# Reading a minibinder interface, change by change

The starting design is a helical minibinder of 71 residues, modelled against a pyridoxamine 5'-phosphate oxidase N-terminal domain-containing protein from Bacteroidales. All structures and binding effects here come from computation rather than measurement.

Starting design: MTAYELATQIHRKEKRLDAMNDPGKGDEEFVREKVEIALQIIALFSQAKAQHHIDVLAYLFLDDVDPKDFQ

Target: MEEALDFLKNHKEVAFATCEGNRPKIRIFQIMRQEGNTLYFATSAQKAVYKQLQENPYVEILTMDNQVSVRCVGKANFDVDDERKKWIYDHNDVLSRLYSSYDKMVYFSLEITETDYYDLRPTPPILRHFNIVEGTEAGGFVGERFTKKKQV

Backbone model:
């Protein structure tokens, strides 16, 4: 799990998937603060994603670089304390140029429940699955076609 | 790439991503295309940061950003 969380620290722009009824919706959000398995985001209340999350808080995120990817599933929560809101506003390179004060945005957390860590660089590729709610890990290689060349 | 070129590409791809609706049956290709566009946008943001075009990151937070503001 630590490898996946460290990957997110250096790859803060993520594909952020929500539901609009039965329709999948995707946009790019930036992880603005990370505390263990909790990620923090800010957006405008005018964006469709705000209503989507109010109606269905379940989220999946994905980010990728150099054939390594992290996918997280979790639940959004709009109950973010004032200290974290101010911190996010003050420590972002762009927000103070877009908004006159920290309270002009909507803030939310994502509590991660499951994570996939993929590394396609080795042969065979690495797959690790973490279930944070159950405290379990699964791993291995999927697809026998990728094991024709043994690592020696 | 210039800030204008990056902003223009991000703008077009975000508009396409927002406008994509489920065409009905055979939606595996539809979902794949959405993911590919999202990853392309992520790569463009990464390039904007690497080239110090920080104002392009406004697309993360605002709707209706005009690419012409980056000329």

The binder's helix 2 lays I41, I42 and F45 across the target's strands around I28, while its K49 pairs with target E13. Helix 3 sets binder L60 on the same strands and F61 against target M32, V94, L95 and L98.

Each round alters the running best, and only changes that improve on it carry forward. Residues below belong to the binder unless marked as the target's.

## Round 1: K34M

Q: What does K to M at position 34 do?

A: The modelled interface improves greatly, and M34 carries forward. On helix 2, lysine only grazes target P24 and I26, whereas methionine rests against both and target K25. An uncharged, flexible chain probably suits this largely nonpolar patch. Nearby, D18 gains a backbone hydrogen bond to target K25.

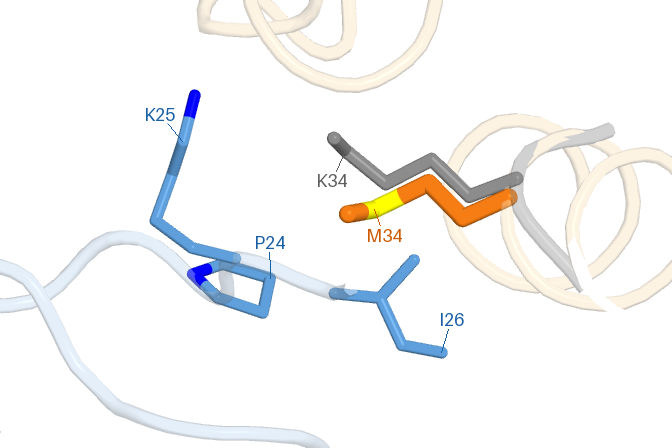
K34M, with the old side chain gray, the new one orange, and target P24, K25 and I26 blue. In every panel, a dashed line is a polar contact in that particular model; the description keeps to bonds found in a majority of the models.

## Round 2: N21D, L62K, D63L

Q: How do N to D at position 21, L to K at 62 and D to L at 63 fare?

A: They are predicted to impair binding severely. Beforehand, N21 on helix 1 hydrogen-bonds to target K25, while loop residues L62 and D63 meet target L98/Y99 and Q46/K47, respectively. The variant cannot be placed reliably. Swapping the loop's nonpolar and charged positions may mismatch both.

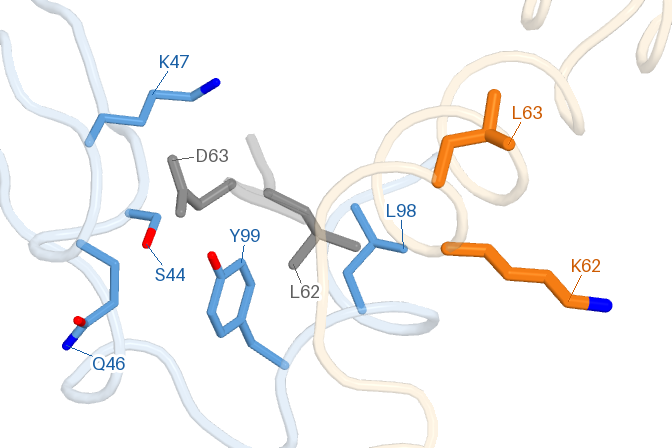
L62K and D63L, overlaid on the earlier design's pose, near target K47, L98 and Y99.

## Round 3: H52G, D69R

Q: What follows from H to G at position 52 and D to R at 69?

A: The pair is computed to be favorable and joins the running best. Both sit in loops. Position 52 makes no lasting target contact either way, R69 newly brushes target L98, and L57 loses target V94. These contacts do not explain the gain.

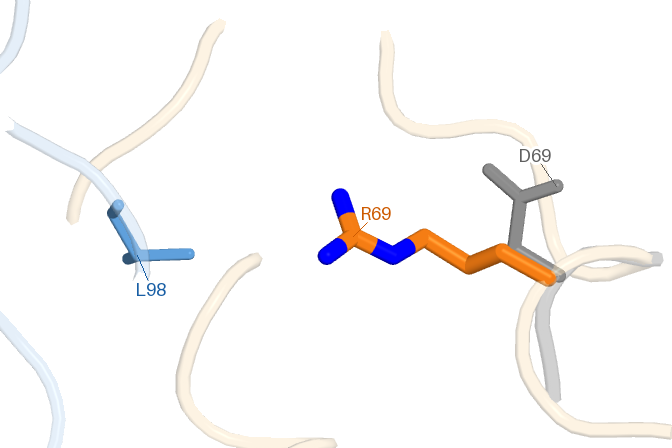
D69R beside target L98.

## Round 4: A38L

Q: What is the effect of A to L at position 38?

A: The design is predicted to bind far worse. This helix 2 alanine lies just within reach of target A15, I26 and I28. With leucine, no dependable complex emerges, suggesting too little room for a larger side chain.

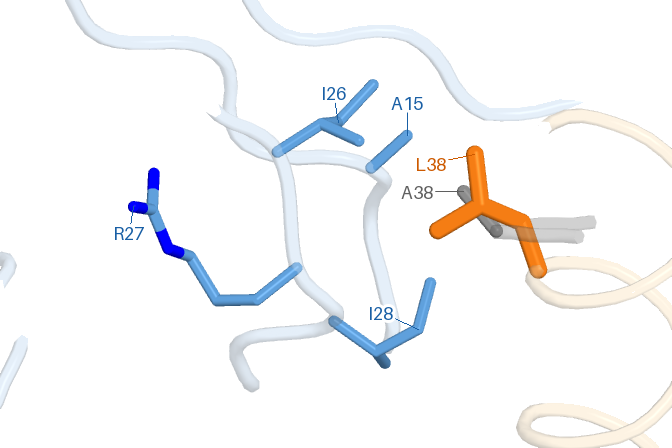
A38L facing target A15, I26, R27 and I28.

## Round 5: P23S, F30Y, A58I

Q: What about P to S at position 23, F to Y at 30 and A to I at 58?

A: Together they are predicted to boost binding, and all carry forward. On helix 3, I58 reaches target V94 as well as alanine's partner, target L98. Position 23 stays off the interface, and position 30 gives up target P24. Meanwhile, N21 gains hydrogen bonds involving the backbone at target K25 and I26, as D18 and M20 lose theirs to target K25. No single change can take the credit.

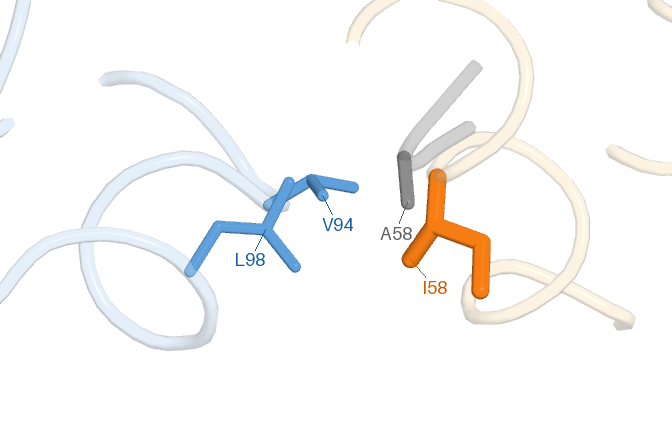
A58I with target V94 and L98.

## Round 6: I58V

Q: How does I to V at position 58 compare?

A: Predicted binding is essentially unchanged, so I58 stays. The shorter valine keeps target L98 but loses target V94, which suggests that this extra reach matters little.

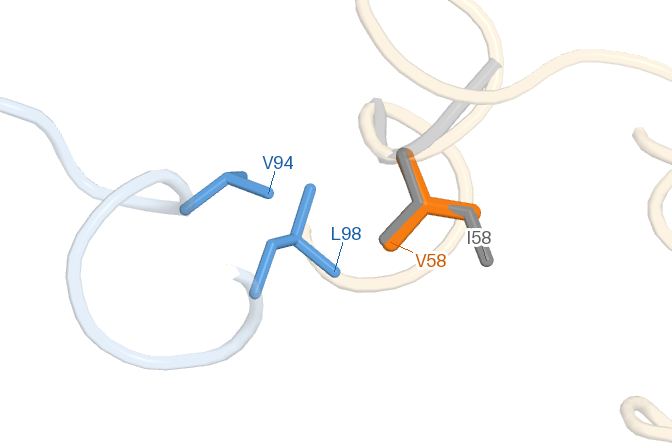
I58V with target V94 and L98.

## Round 7: D22H, V35E

Q: What comes of D to H at position 22 and V to E at 35?

A: The modelled interface deteriorates sharply. Either residue at 22 only skims target K25. On helix 2, V35 lightly touches target I26 and L62, while E35 presses against target L62 and forms a salt bridge with target R71. Partly burying a charge may cost more than the bridge returns. Helix 3 also loses contacts with target D93 and V94.

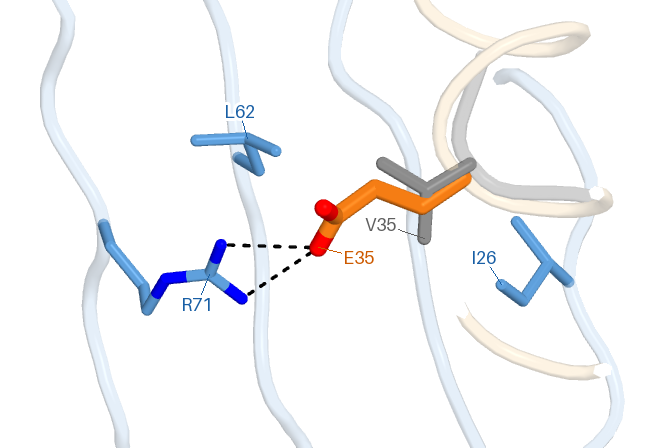
V35E among target I26, L62 and R71.

## Round 8: M34A, D55L

Q: How do M to A at position 34 and D to L at 55 fare?

A: They are computed to be strongly unfavorable, leaving no credible bound arrangement. Alanine is probably too short to cover target I26 as M34 does, and leucine cannot keep the salt bridge from helix 3 to target R97. Either loss could be responsible.

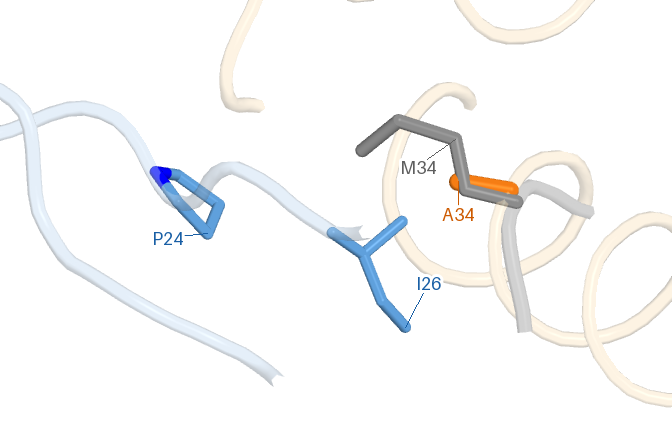
M34A near target P24 and I26.

## Round 9: K49Y, L60E

Q: What happens with K to Y at position 49 and L to E at 60?

A: The pair is predicted to diminish binding greatly. Y49 replaces the salt bridge to target E13 with a hydrogen bond. E60 leaves leucine's site on target E13, I28 and Q30 for contacts with target F29 and K47, perhaps repelled by the acidic E13.

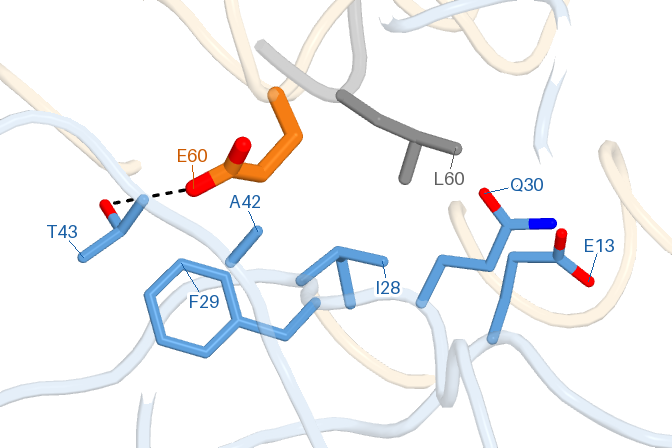
L60E with target E13, I28, F29 and Q30.

## Round 10: M34R, F61N

Q: What do M to R at position 34 and F to N at 61 do?

A: The variant is predicted to bind far worse, and its placement is uncertain. M34 covers target I26, and F61 nestles among target M32, V94, L95 and L98. Charged or polar replacements presumably suit these greasy surfaces poorly, though their effects are not separated.

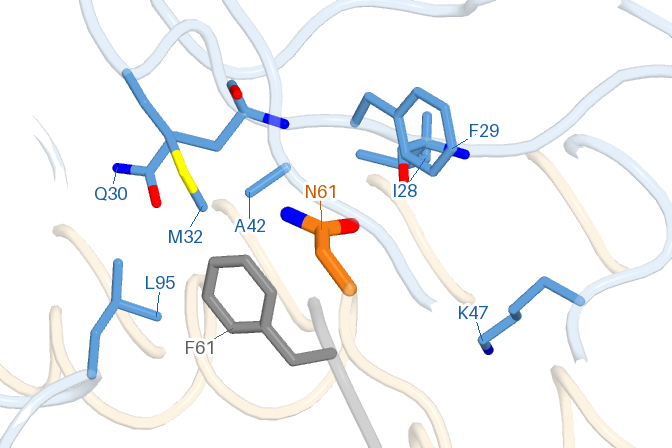
F61N near target M32, K47 and L95.

## Round 11: F45L

Q: What results from F to L at position 45?

A: The modelled interface holds about level, and F45 stays. Leucine keeps the contact with target E13 and drops that with target I28, so the aromatic ring appears dispensable.

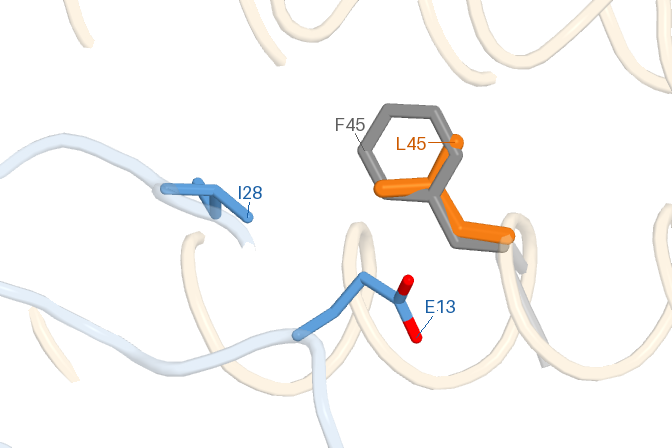
F45L beside target E13 and I28.

## Round 12: G24A

Q: How does G to A at position 24 fare?

A: It is computed to be roughly neutral, and G24 remains. Both loop residues merely graze target R23, so the added methyl seems to have little to engage.

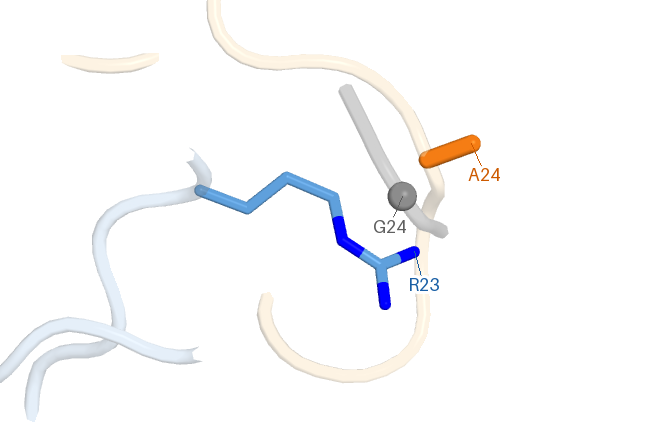
G24A beside target R23.

## Round 13: L60Q

Q: What does L to Q at position 60 do?

A: This change alone is predicted to impair binding severely. Leucine sits snugly against target E13, I28 and Q30, but glutamine makes only glancing contact with target I28, F29 and Q30. K49 also loses its packing against target E13. Since the two side chains are similar in size, nonpolar character probably matters here.

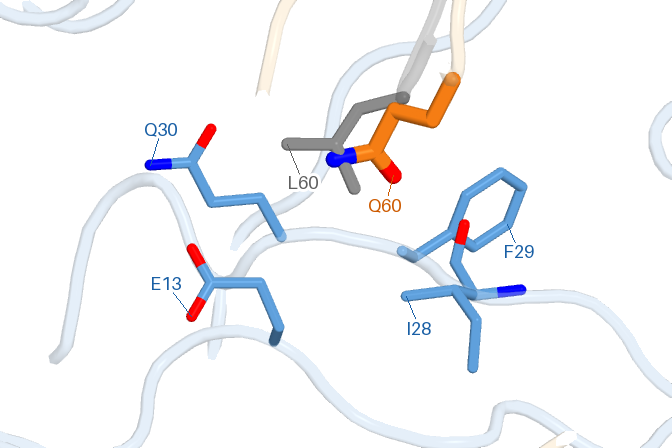
L60Q among target E13, I28, F29 and Q30.

## Round 14: F45Y, D55T, L60K

Q: What follows from F to Y at position 45, D to T at 55 and L to K at 60?

A: The modelled interface deteriorates greatly, and the binder shifts. Y45 loses target I28, T55 lacks the salt bridge to target R97, and K60 finds no stable partner. The bridge from K49 to target E13 also breaks. Round 13 makes position 60 a plausible contributor.

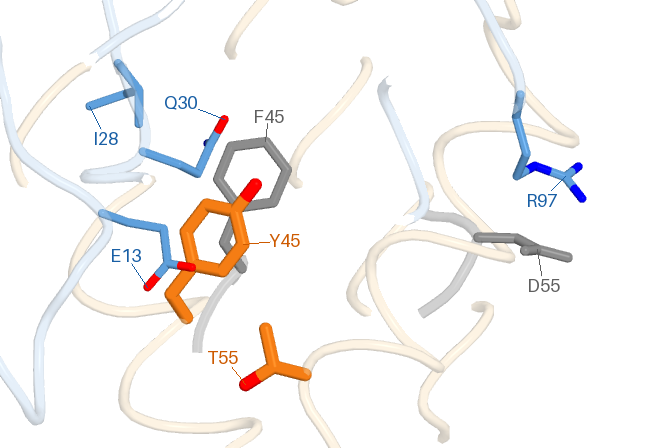
F45Y and D55T with target E13, I28, Q30 and R97.

## Round 15: I41Y, F45R

Q: What about I to Y at position 41 and F to R at 45?

A: The combination is computed to be highly unfavorable, and no trustworthy complex results. Both original residues lean on target I28, where extra bulk or a new charge may disrupt the fit of helix 2.

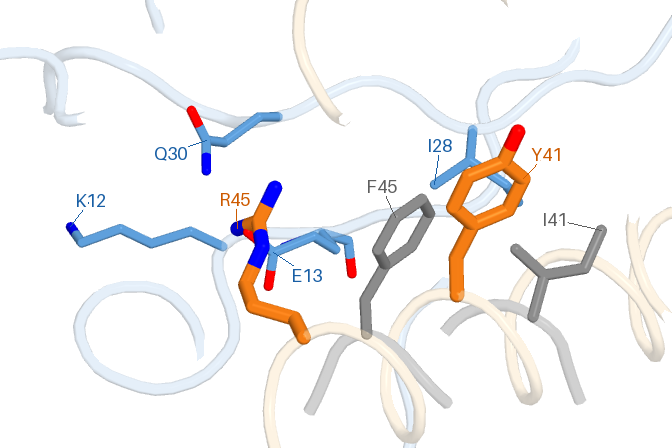
I41Y and F45R, overlaid on the earlier design's pose, near target K12, E13, I28 and Q30.

## Round 16: L60E, F61L

Q: How do L to E at position 60 and F to L at 61 compare?

A: They are predicted to diminish binding sharply, with no clear docking position. Glutamate again replaces the nonpolar contact with target I28, and leucine may underfill the ring's site by target M32 and L95. The effect of L61 alone is unknown.

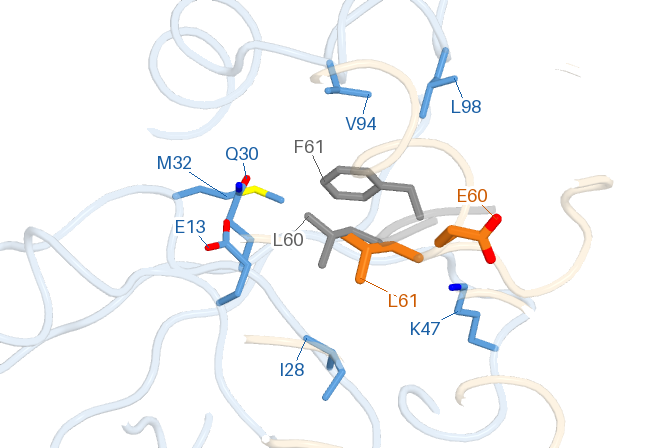
L60E and F61L, overlaid on the earlier design's pose, near target E13, I28, M32 and L98.

## Round 17: G24W, K49R, I58M

Q: What comes of G to W at position 24, K to R at 49 and I to M at 58?

A: The design is predicted to bind worse. W24 settles against target R23 and P24, while V31 loses target P24. R49 bridges target E13 and D93 but lacks lysine's packing, and M58 keeps only target L98. The new contacts may not repay those lost.

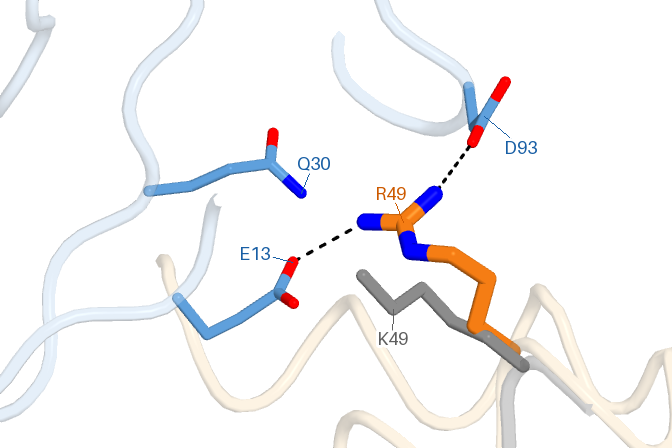
K49R with target E13, Q30 and D93.

## What this target wants from a binder

The best design overall comes from round 5. It carries P23S, F30Y, K34M, H52G, A58I and D69R, and is predicted to bind far better than the start.

Final design: MTAYELATQIHRKEKRLDAMNDSGKGDEEYVREMVEIALQIIALFSQAKAQGHIDVLIYLFLDDVDPKRFQ

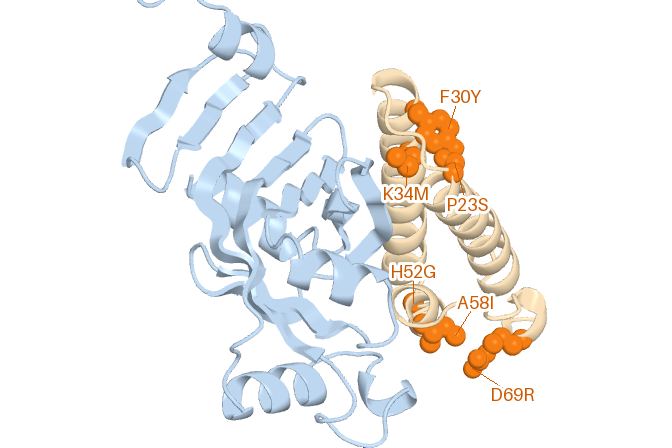
The final complex, with the target pale blue, the binder pale orange, and side chains that differ from the start as orange spheres.

The predictions favor a nonpolar face covering target I26 and I28 and extending to target V94 and L98. The clearest preferences are methionine at 34, leucine at 60 and a small residue at 38. Contacts and combined changes also support hydrophobic I41, I42, F61 and L62. Position 45 accepts phenylalanine or leucine, and 58 accepts isoleucine or valine.

Around that face, the favored design keeps N21 hydrogen-bonded to target K25 and I26, and pairs K49, D55 and D63 with target E13, R97 and K47, respectively, though none of these is tested alone.

The predictions argue against bulk at 38 and against polar or charged side chains within the nonpolar face, especially at 60. A new salt bridge does not by itself ensure better predicted binding.